Design review of a minibinder against a Streptomyces RapZ C-terminal domain-containing protein

The binder covers an exposed strand of the target, the loops at either end of it and one face of a neighboring helix. This surface offers backbone groups for strand pairing and hydrophobic side chains bordered by polar and charged ones. The target is a RapZ C-terminal domain-containing protein from Streptomyces, and the binder is a 94-residue miniprotein. All structures and outcomes here are computed rather than measured, and real binding may differ.

Target sequence: MTPQTPDFDPATRKVEIESFGVLHGFPKTPGNVLLVDLQDRLRDPMEAPEMRHRTGLDPDVRHHVLATPGAVTVLQDTIGQIEALLRGYADPHFKIVRVLVCCRGGKHRSVAIAQEVADVLNDRGIRTLVEHRDIDKPVVEKPAVQA

Starting binder sequence: MSDEDLSYLDPDQRRAARNFIARGQRRLIERIPPGVVLILIEKKDPDDPGLFVAKVPESRAEEVIDGYLKANGSPEEFRVHILRLIPRSEARRR

This is the structural model for those sequences.
Amino acid sequence: MTPQTPDFDPATRKVEIESFGVLHGFPKTPGNVLLVDLQDRLRDPMEAPEMRHRTGLDPDVRHHVLATPGAVTVLQDTIGQIEALLRGYADPHFKIVRVLVCCRGGKHRSVAIAQEVADVLNDRGIRTLVEHRDIDKPVVEKPAVQA
Amino acid sequence: MSDEDLSYLDPDQRRAARNFIARGQRRLIERIPPGVVLILIEKKDPDDPGLFVAKVPESRAEEVIDGYLKANGSPEEFRVHILRLIPRSEARRR
Repeated sequence: MTPQTPDFDPATRKVEIESFGVLHGFPKTPGNVLLVDLQDRLRDPMEAPEMRHRTGLDPDVRHHVLATPGAVTVLQDTIGQIEALLRGYADPHFKIVRVLVCCRGGKHRSVAIAQEVADVLNDRGIRTLVEHRDIDKPVVEKPAVQA
Repeated sequence: MSDEDLSYLDPDQRRAARNFIARGQRRLIERIPPGVVLILIEKKDPDDPGLFVAKVPESRAEEVIDGYLKANGSPEEFRVHILRLIPRSEARRR
């Protein structure tokens, strides 16, 4: 098999990104779907109490998440995987790629990363819509593991 | 890389991996860290195809699979593949 990285016309492709919290269940997402699960890749910014009640759309929270070790790698991996899915030139379903970005509560890490991915793709001329499903839900504290 | 060197994958997983490489989806299969699994969930209906892709710690694989399937249909509508690396330390003992 010959490796191929055929160019695609960005105007013929679409990406739909949805951020969510795993505590609120998975969304219904048909077609070609990439899950980006941040829970084990990026440290939880909730350690800073002043950020607990803000969201990943807040510039300070977004900056904090993007400065987390590993965030650049997550972005690079995610963009590369999205583009690989979009290059499926024999299957019209690869013209639309859906991306699910999750963290525990769906308000901080997933929102910040989803928005940054959308910004990068739109800068590349790939029409990208982003929706933050759980951004307005209350902060959910997970009980500690008990003996 | 187009060769058949998939020896780092469990033999049962190699056929699925080759199918995705043949579709030009090699980037989805690469870079699976130790302790992480690649989940590939294919919709069986050839007239309504879909592919769900996730890389998660193995301990979270069941939660991710169950969560996606619950939200998107029933298990009978999908084919699930879980790909993981086998340790290369066995090959390096010599």

At the start, the binder's second strand pairs through Leu51 and Val53 with the backbone of target Gly31, Val33 and Leu35. The binder's first helix meets the target helix, while its second lies against target Leu35 and the loop from Phe26 to Thr29. Each variant mutates the incumbent, meaning the best binder design so far.

1. As far as binding the target goes, isoleucine 32 to alanine is predicted to be neutral. This binder loop position has no stable contact with the target in either form, so the shorter side chain gives up no direct interaction. The pose shifts without apparent benefit, and the starting design remains the incumbent.

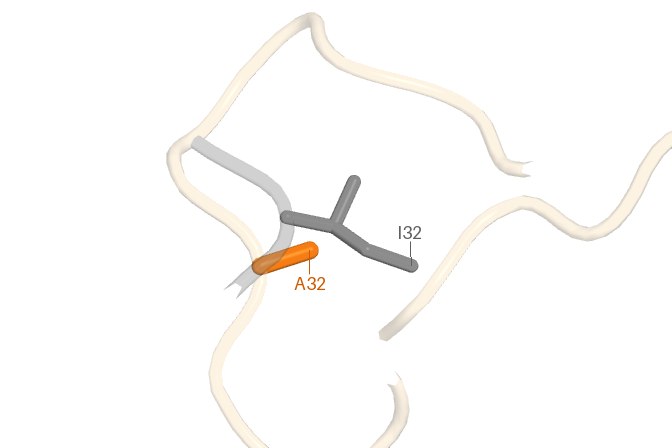
Isoleucine 32 to alanine, with the old side chain gray and the new one orange; target residues, blue in close-ups, are too distant to appear here. These views use one predicted model apiece and draw its polar contacts as dashes; the discussion ignores those that don't recur across predictions.

2. Alanine 22 to arginine, glutamine 25 to glutamate and serine 74 to lysine, applied together, yield a binder modelled as equivalent to the incumbent. In the first helix, Gln25 only grazes target Ala84 and Leu85, whereas Glu25 rests against target Leu85 and Tyr89. Binder positions 22, in the same helix, and 74, in a loop, stay out of steady contact. The added packing brings no net gain, and the mutations are not kept.

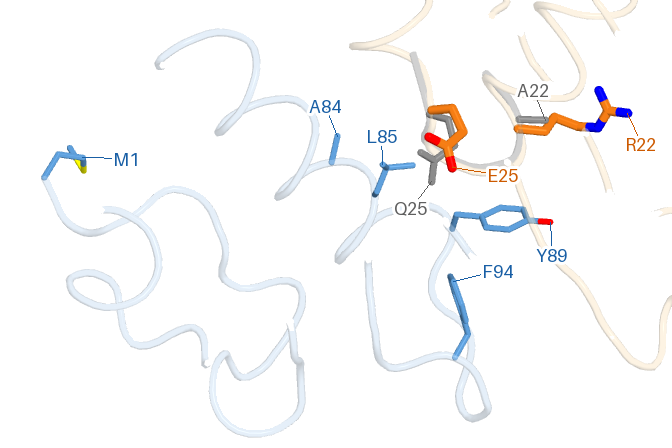
Glutamine 25 to glutamate and alanine 22 to arginine, with target residues including Ala84, Leu85 and Tyr89.

3. Carrying arginine 31 to lysine, tyrosine 68 to leucine and alanine 71 to lysine, the binder forms a predicted interaction far weaker than the incumbent's. Binder Tyr68 and Ala71, in the second helix, originally cover target Phe26, and Tyr68 hydrogen-bonds to the backbone of target Thr29. Binder loop residue Arg31 has no steady partner. The variant cannot be placed reliably and is dropped. Disruption around Phe26 is a plausible cause, though no mutation is isolated.

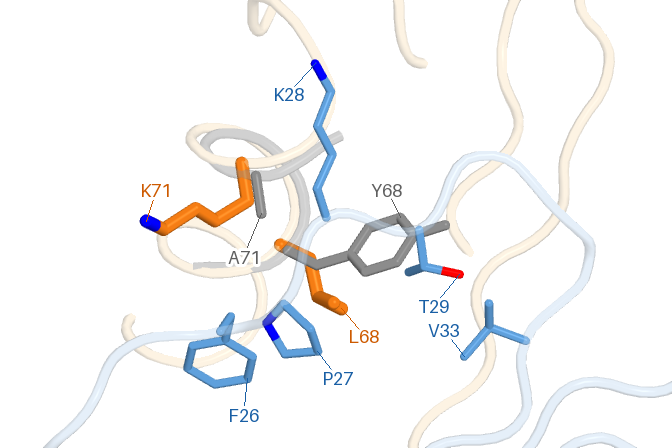
Alanine 71 to lysine and tyrosine 68 to leucine, with target Phe26 through Thr29 and Val33.

4. For predicted binding, the combination of leucine 28 to histidine, glycine 50 to isoleucine and glutamate 63 to aspartate is detrimental. In the first helix, His28 keeps leucine's contact with target Gln81 but loses target Leu85. On the binder strand, Ile50 presses on target Gly31, which glycine only brushes, and second-helix position 63 still skims target Phe26. Contacts form with target Asp40 and Arg41, but hydrogen bonds to the backbone of target Pro27, Thr29 and Gly31 disappear. The losses seem to outweigh the gains, and the incumbent stands.

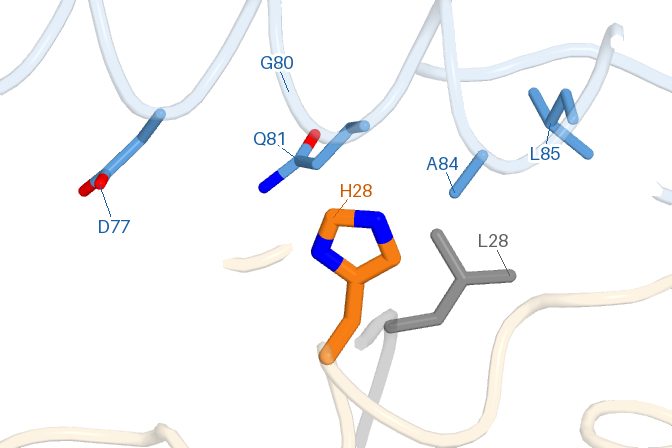
Leucine 28 to histidine, with target Asp77, Gly80, Gln81, Ala84 and Leu85.

5. Leucine 28 to phenylalanine yields a binder predicted to be tighter. Phe28 retains the packing against target Gln81 and Leu85 and also reaches Leu34 on the target strand. The larger nonpolar ring probably fills the space between the target's helix and strand better than leucine or the more polar histidine. This variant becomes the incumbent.

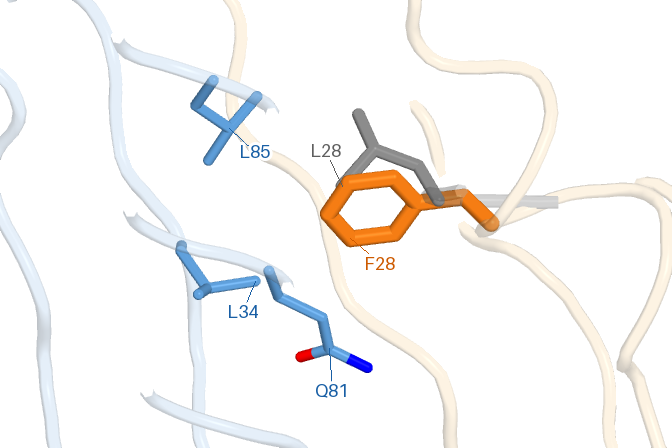
Leucine 28 to phenylalanine, with target Leu34, Gln81 and Leu85.

6. With tyrosine 68 to phenylalanine, the binder's computed interaction with the target is weaker than the incumbent's. Removing the hydroxyl removes the hydrogen bond to the backbone of target Thr29, and the ring now only brushes target Phe26. The hydroxyl appears to tie the binder's second helix to this loop, so Tyr68 stays.

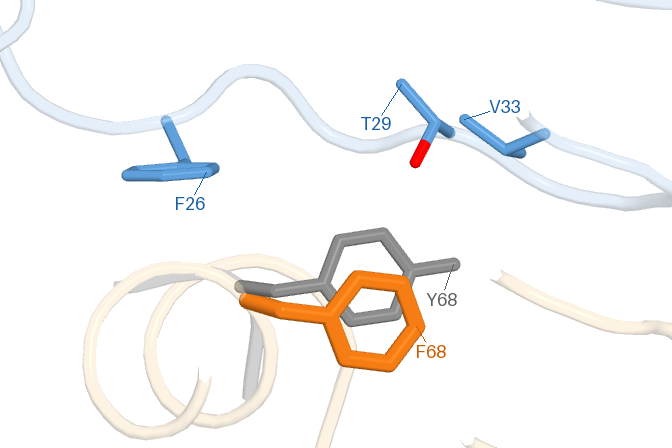
Tyrosine 68 to phenylalanine, with target Phe26, Thr29 and Val33.

7. In terms of predicted binding, phenylalanine 52 to histidine is highly detrimental. From the binder's pairing strand, Phe52 lies over target Val33 and Leu35, while His52 keeps only Val33. A smaller, polar ring is probably a poor cover for these aliphatic side chains. Phe52 is retained.

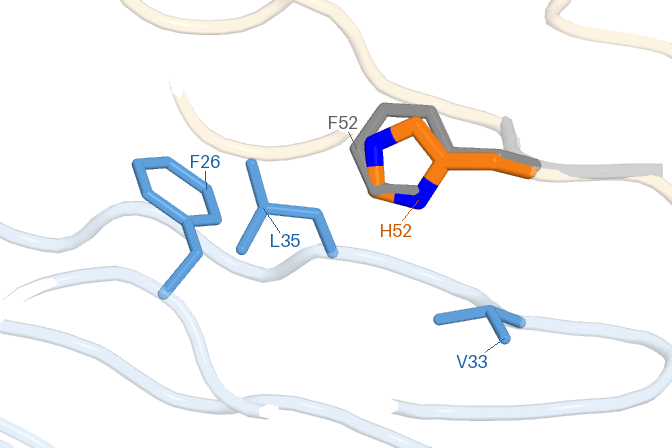
Phenylalanine 52 to histidine, with target Phe26, Val33 and Leu35.

8. Glutamine 25 to serine, leucine 51 to glutamate and tyrosine 68 to glutamate yield a binder expected to be far looser. In the incumbent, Gln25 bonds to the backbone of target Ala84 and touches target Leu85, Leu51 pairs with the target backbone, and Tyr68 holds target Phe26 and Thr29. No dependable bound arrangement emerges for the variant, which is discarded. Putting a charge beside Phe26 may contribute, since even the milder phenylalanine at binder position 68 is unfavorable.

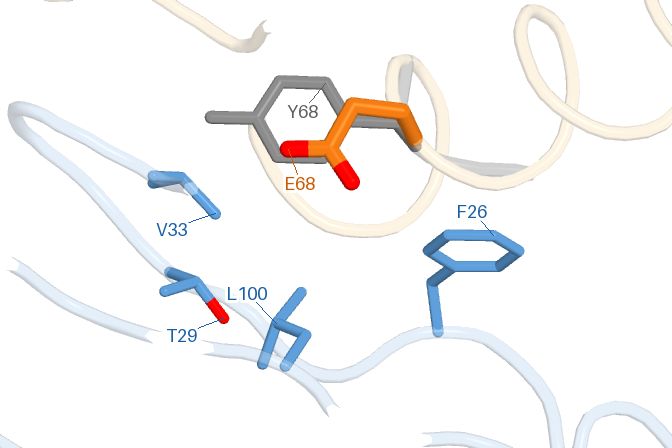
Tyrosine 68 to glutamate, with the variant laid onto the earlier pose beside target Phe26, Thr29, Val33 and Leu100.

9. Carrying alanine 54 to arginine, valine 64 to leucine and alanine 71 to glutamine, the binder has a far weaker modelled interaction than the incumbent. Binder Ala54, on the strand, and Val64, in the second helix, originally sit against target Leu35, with binder Ala71 against target Phe26. Every replacement is larger and could crowd this hydrophobic patch, but the variant's placement is too uncertain to show that. None is carried forward.

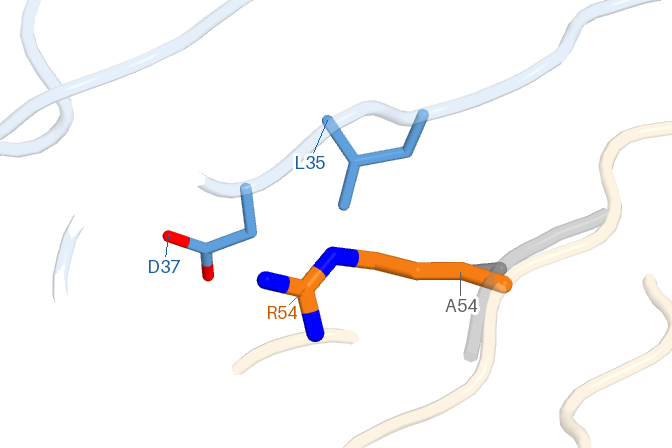
Alanine 54 to arginine, with the variant laid onto the earlier pose beside target Leu35 and Asp37.

10. As far as binding goes, leucine 51 to asparagine, phenylalanine 52 to lysine and tyrosine 68 to phenylalanine are together predicted to be highly detrimental. Binder Asn51 still pairs with target Val33 but trades the Gly31 bond for one to target Asn32. Binder Lys52 keeps Val33 and bonds to target Thr29 and Gly31, leaving target Leu35. Binder Phe68 nestles among target Phe26, Val33, Leu35 and Leu100 without tyrosine's hydrogen bond, and binder Asn72 releases target Pro27 and Lys28. The new contacts apparently cannot replace the old, and the incumbent stands.

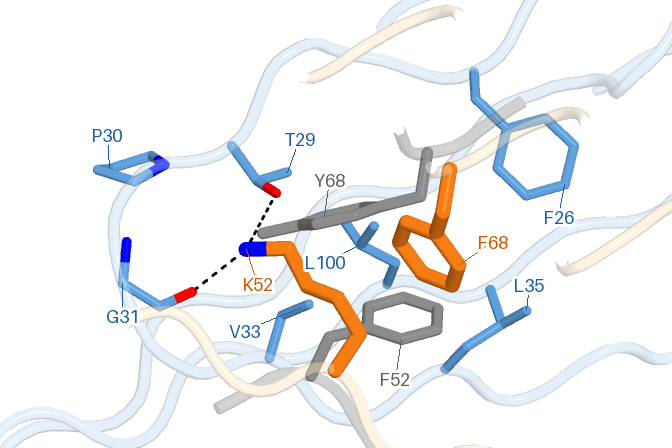
Tyrosine 68 to phenylalanine and phenylalanine 52 to lysine, with target residues including Phe26, Thr29, Gly31, Val33 and Leu35.

11. Phenylalanine 52 to tyrosine yields a looser binder in the prediction. The ring still covers target Val33 and Leu35, and binder Arg60 gains contact with target Gln39, but binder Tyr68 loses its packing against target Phe26. The added hydroxyl may unsettle the neighboring aromatic rings. Phe52 stays, consistent with a preference for a wholly nonpolar side chain here.

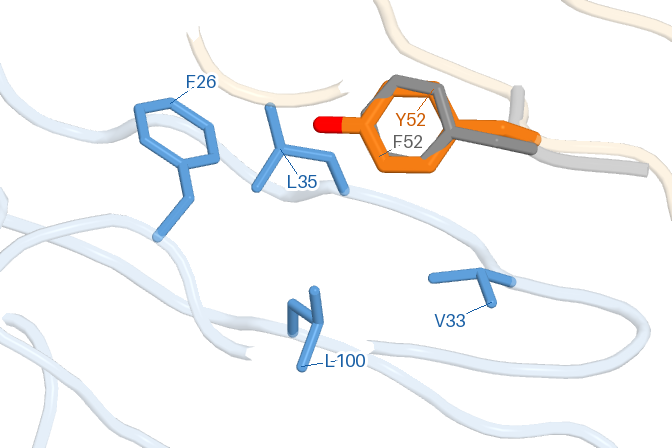
Phenylalanine 52 to tyrosine, with target Phe26, Val33, Leu35 and Leu100.

12. With glycine 50 to valine, the binder's predicted interaction is weaker than the incumbent's. Either residue only skims target Gly31 and Asn32, but binder Leu51 loses its backbone bond to Gly31, binder Arg60 its salt bridge to target Asp40, and binder Tyr68 its contact with target Phe26. The Gly31 bond also vanishes in the variant containing Ile50, suggesting that beta-branched residues distort this end of the strand. Gly50 is kept.

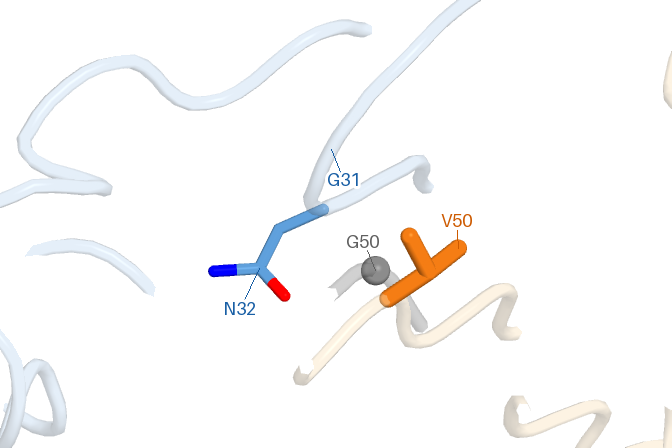
Glycine 50 to valine, with target Gly31 and Asn32.

13. For computed binding, arginine 23 to phenylalanine, glycine 24 to asparagine and arginine 27 to lysine are jointly beneficial. Of these first-helix residues, only Arg23 previously reaches the target, grazing Gly88 and Tyr89. Now the pose shifts and all engage the target helix: binder Phe23 lies across Asp77, Gly80 and Gln81, binder Asn24 hydrogen-bonds to Gln81, and binder Lys27 forms a salt bridge with Asp77. Target Gly80, lacking a side chain, plausibly leaves room for the ring. Binder Asp10 also pairs with target Lys95, and binder Asp12 meets target Tyr89 and Ala90, while binder Gln25 and Phe28 give up target Leu85 and Gln81, respectively. The gain belongs to the whole set, and this variant becomes the incumbent.

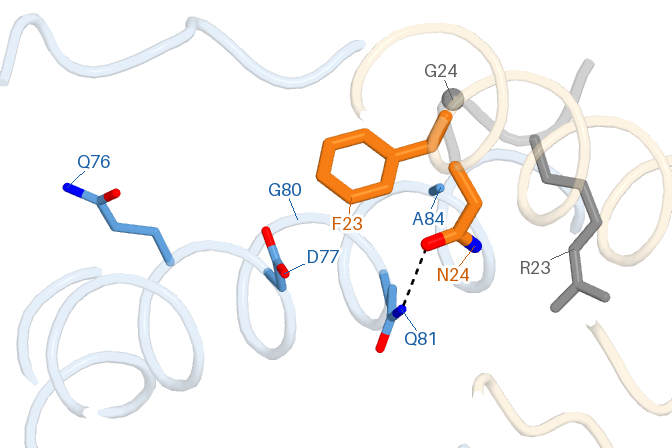
Arginine 23 to phenylalanine and glycine 24 to asparagine, with the old binder laid onto the new pose beside target Gln76, Asp77, Gly80, Gln81 and Ala84.

14. Asparagine 72 to histidine, applied to this binder, is expected to loosen binding. In the second helix, Asn72 bonds to the backbone of target Pro27 and Thr29 and touches target Lys28. His72 stays against the loop but loses the Pro27 bond, perhaps because its ring cannot reproduce the amide's geometry. Binder Asp12 also comes away from target Ala90. Asn72 is retained.

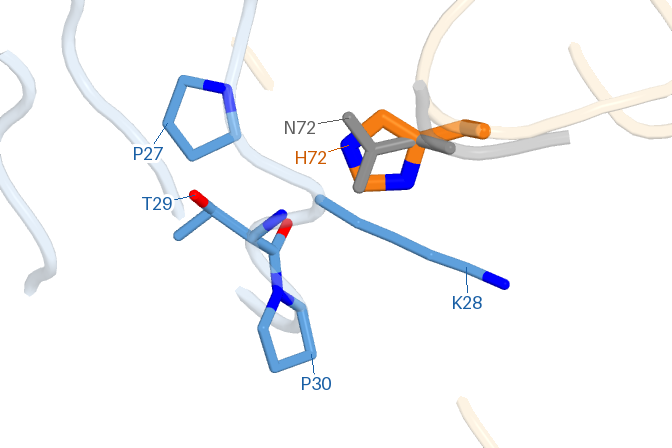
Asparagine 72 to histidine, with target Pro27, Lys28, Thr29 and Pro30.

15. Carrying lysine 55 to arginine, the binder forms a modelled interaction that matches the incumbent's. Either side chain at this strand position forms a salt bridge with target Asp77 while lying near the like charge of target Arg41. Arginine adds packing against Asp77, and binder Asp12 loses packing against target Ala90. The unchanged charge pattern may explain the tie, and Lys55 stays.

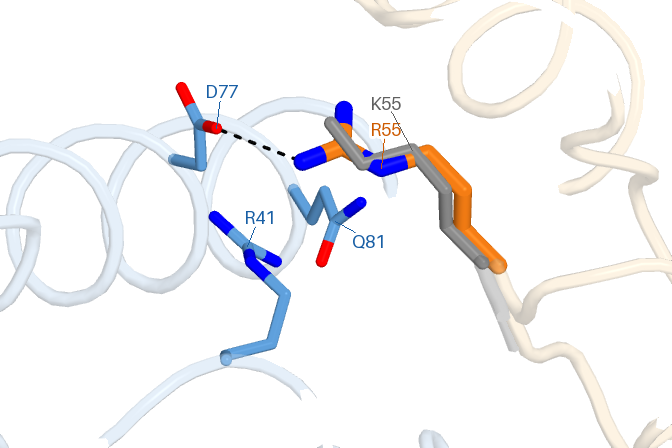
Lysine 55 to arginine, with target Arg41, Asp77 and Gln81.

16. As far as predicted binding goes, aspartate 12 to serine is detrimental. Early in the first helix, Asp12 rests on target Tyr89 and Ala90 and bonds to the Ala90 backbone, whereas Ser12 merely brushes target Gly88 and Tyr89. Binder Ala16 gains contact with Gly88, but the salt bridge from binder Asp10 to target Lys95 breaks. Serine may be too short to hold this loop, and Asp12 is kept.

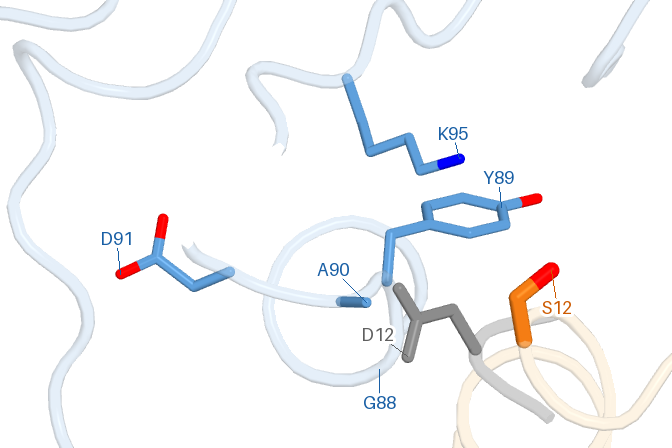
Aspartate 12 to serine, with target Gly88, Tyr89, Ala90, Asp91 and Lys95.

17. Phenylalanine 23 to leucine yields a binder computed to be looser. Leucine gives up the ring's contacts with target Asp77, Gly80 and Gln81 and only grazes target Ala84, while binder Asp12 loses its hold on target Ala90. Hydrophobicity alone seems insufficient, and a flat ring probably fits this stretch of helix better. Phe23 stays.

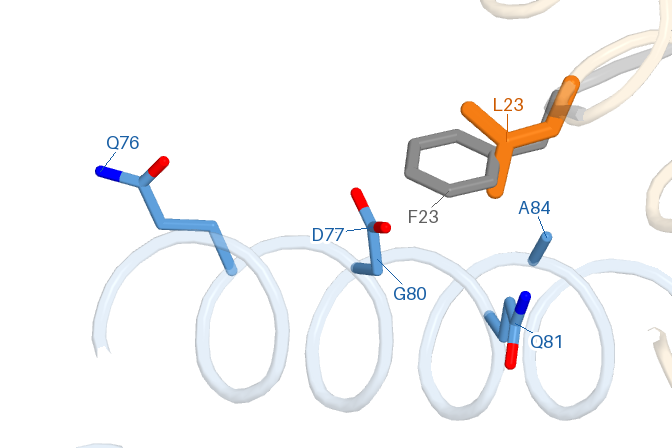
Phenylalanine 23 to leucine, with target Gln76, Asp77, Gly80, Gln81 and Ala84.

18. With lysine 55 to asparagine, the binder's predicted interaction is about equal to the incumbent's. Asn55 has only glancing contact with target Leu35 and Gln81. The salt bridge to target Asp77 goes, but so does the like-charge approach to target Arg41, and binder Arg31 now pairs with Asp77. These effects may cancel, and the mutation is not adopted.

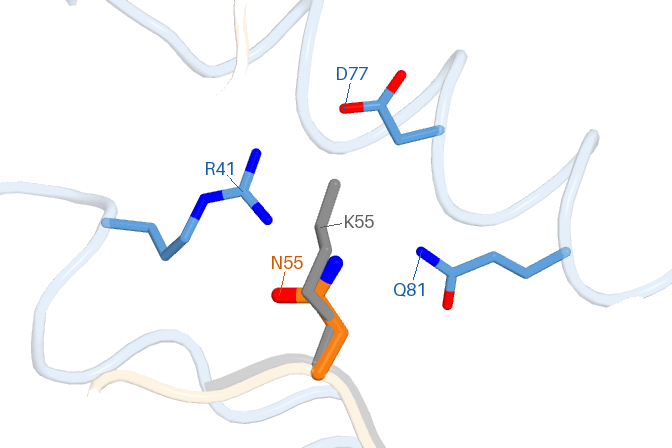
Lysine 55 to asparagine, with target Arg41, Asp77 and Gln81.

The best design overall is variant 13, which carries arginine 23 to phenylalanine, glycine 24 to asparagine, arginine 27 to lysine and the earlier leucine 28 to phenylalanine. It is predicted to bind far better than the starting design, and its interface is modelled with confidence.

Final binder sequence: MSDEDLSYLDPDQRRAARNFIAFNQRKFIERIPPGVVLILIEKKDPDDPGLFVAKVPESRAEEVIDGYLKANGSPEEFRVHILRLIPRSEARRR

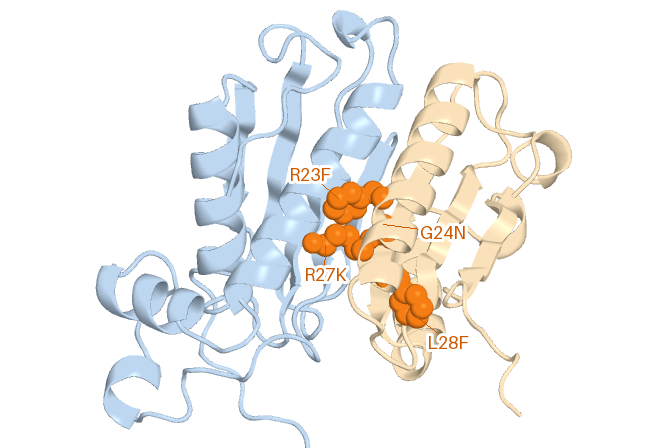
The final complex, with the target pale blue, the binder pale orange and the side chains that differ from the start as orange spheres.

The predictions favor a binder that pairs with the target strand through the backbone of positions 51 and 53, preceded by glycine at 50. Target Val33 and Leu35 are best covered by nonpolar side chains, with phenylalanine at binder position 52 supported by the compact Ala54 and Val64. At the target loop from Phe26 to Thr29, the preference is for binder Tyr68, with both ring and hydroxyl, and the amide of Asn72, alongside a small Ala71.

Along the target helix, the predictions favor an aromatic ring at binder position 23, accompanied by Asn24 and Lys27, whose separate contributions are untested. Binder Asp12 and Asp10 engage the target loop beyond. Binder Phe28 helps in the earlier pose, although it is not among the final interface contacts. Binder position 55 tolerates arginine or asparagine, and the changes tried at 22, 25, 32 and 74 in the starting design make little difference. The predictions argue against polar groups at 52, beta-branching at 50, removing the hydroxyl at 68, histidine at 72, smaller side chains at 12 or 23, and enlarging 54, 64 and 71 together.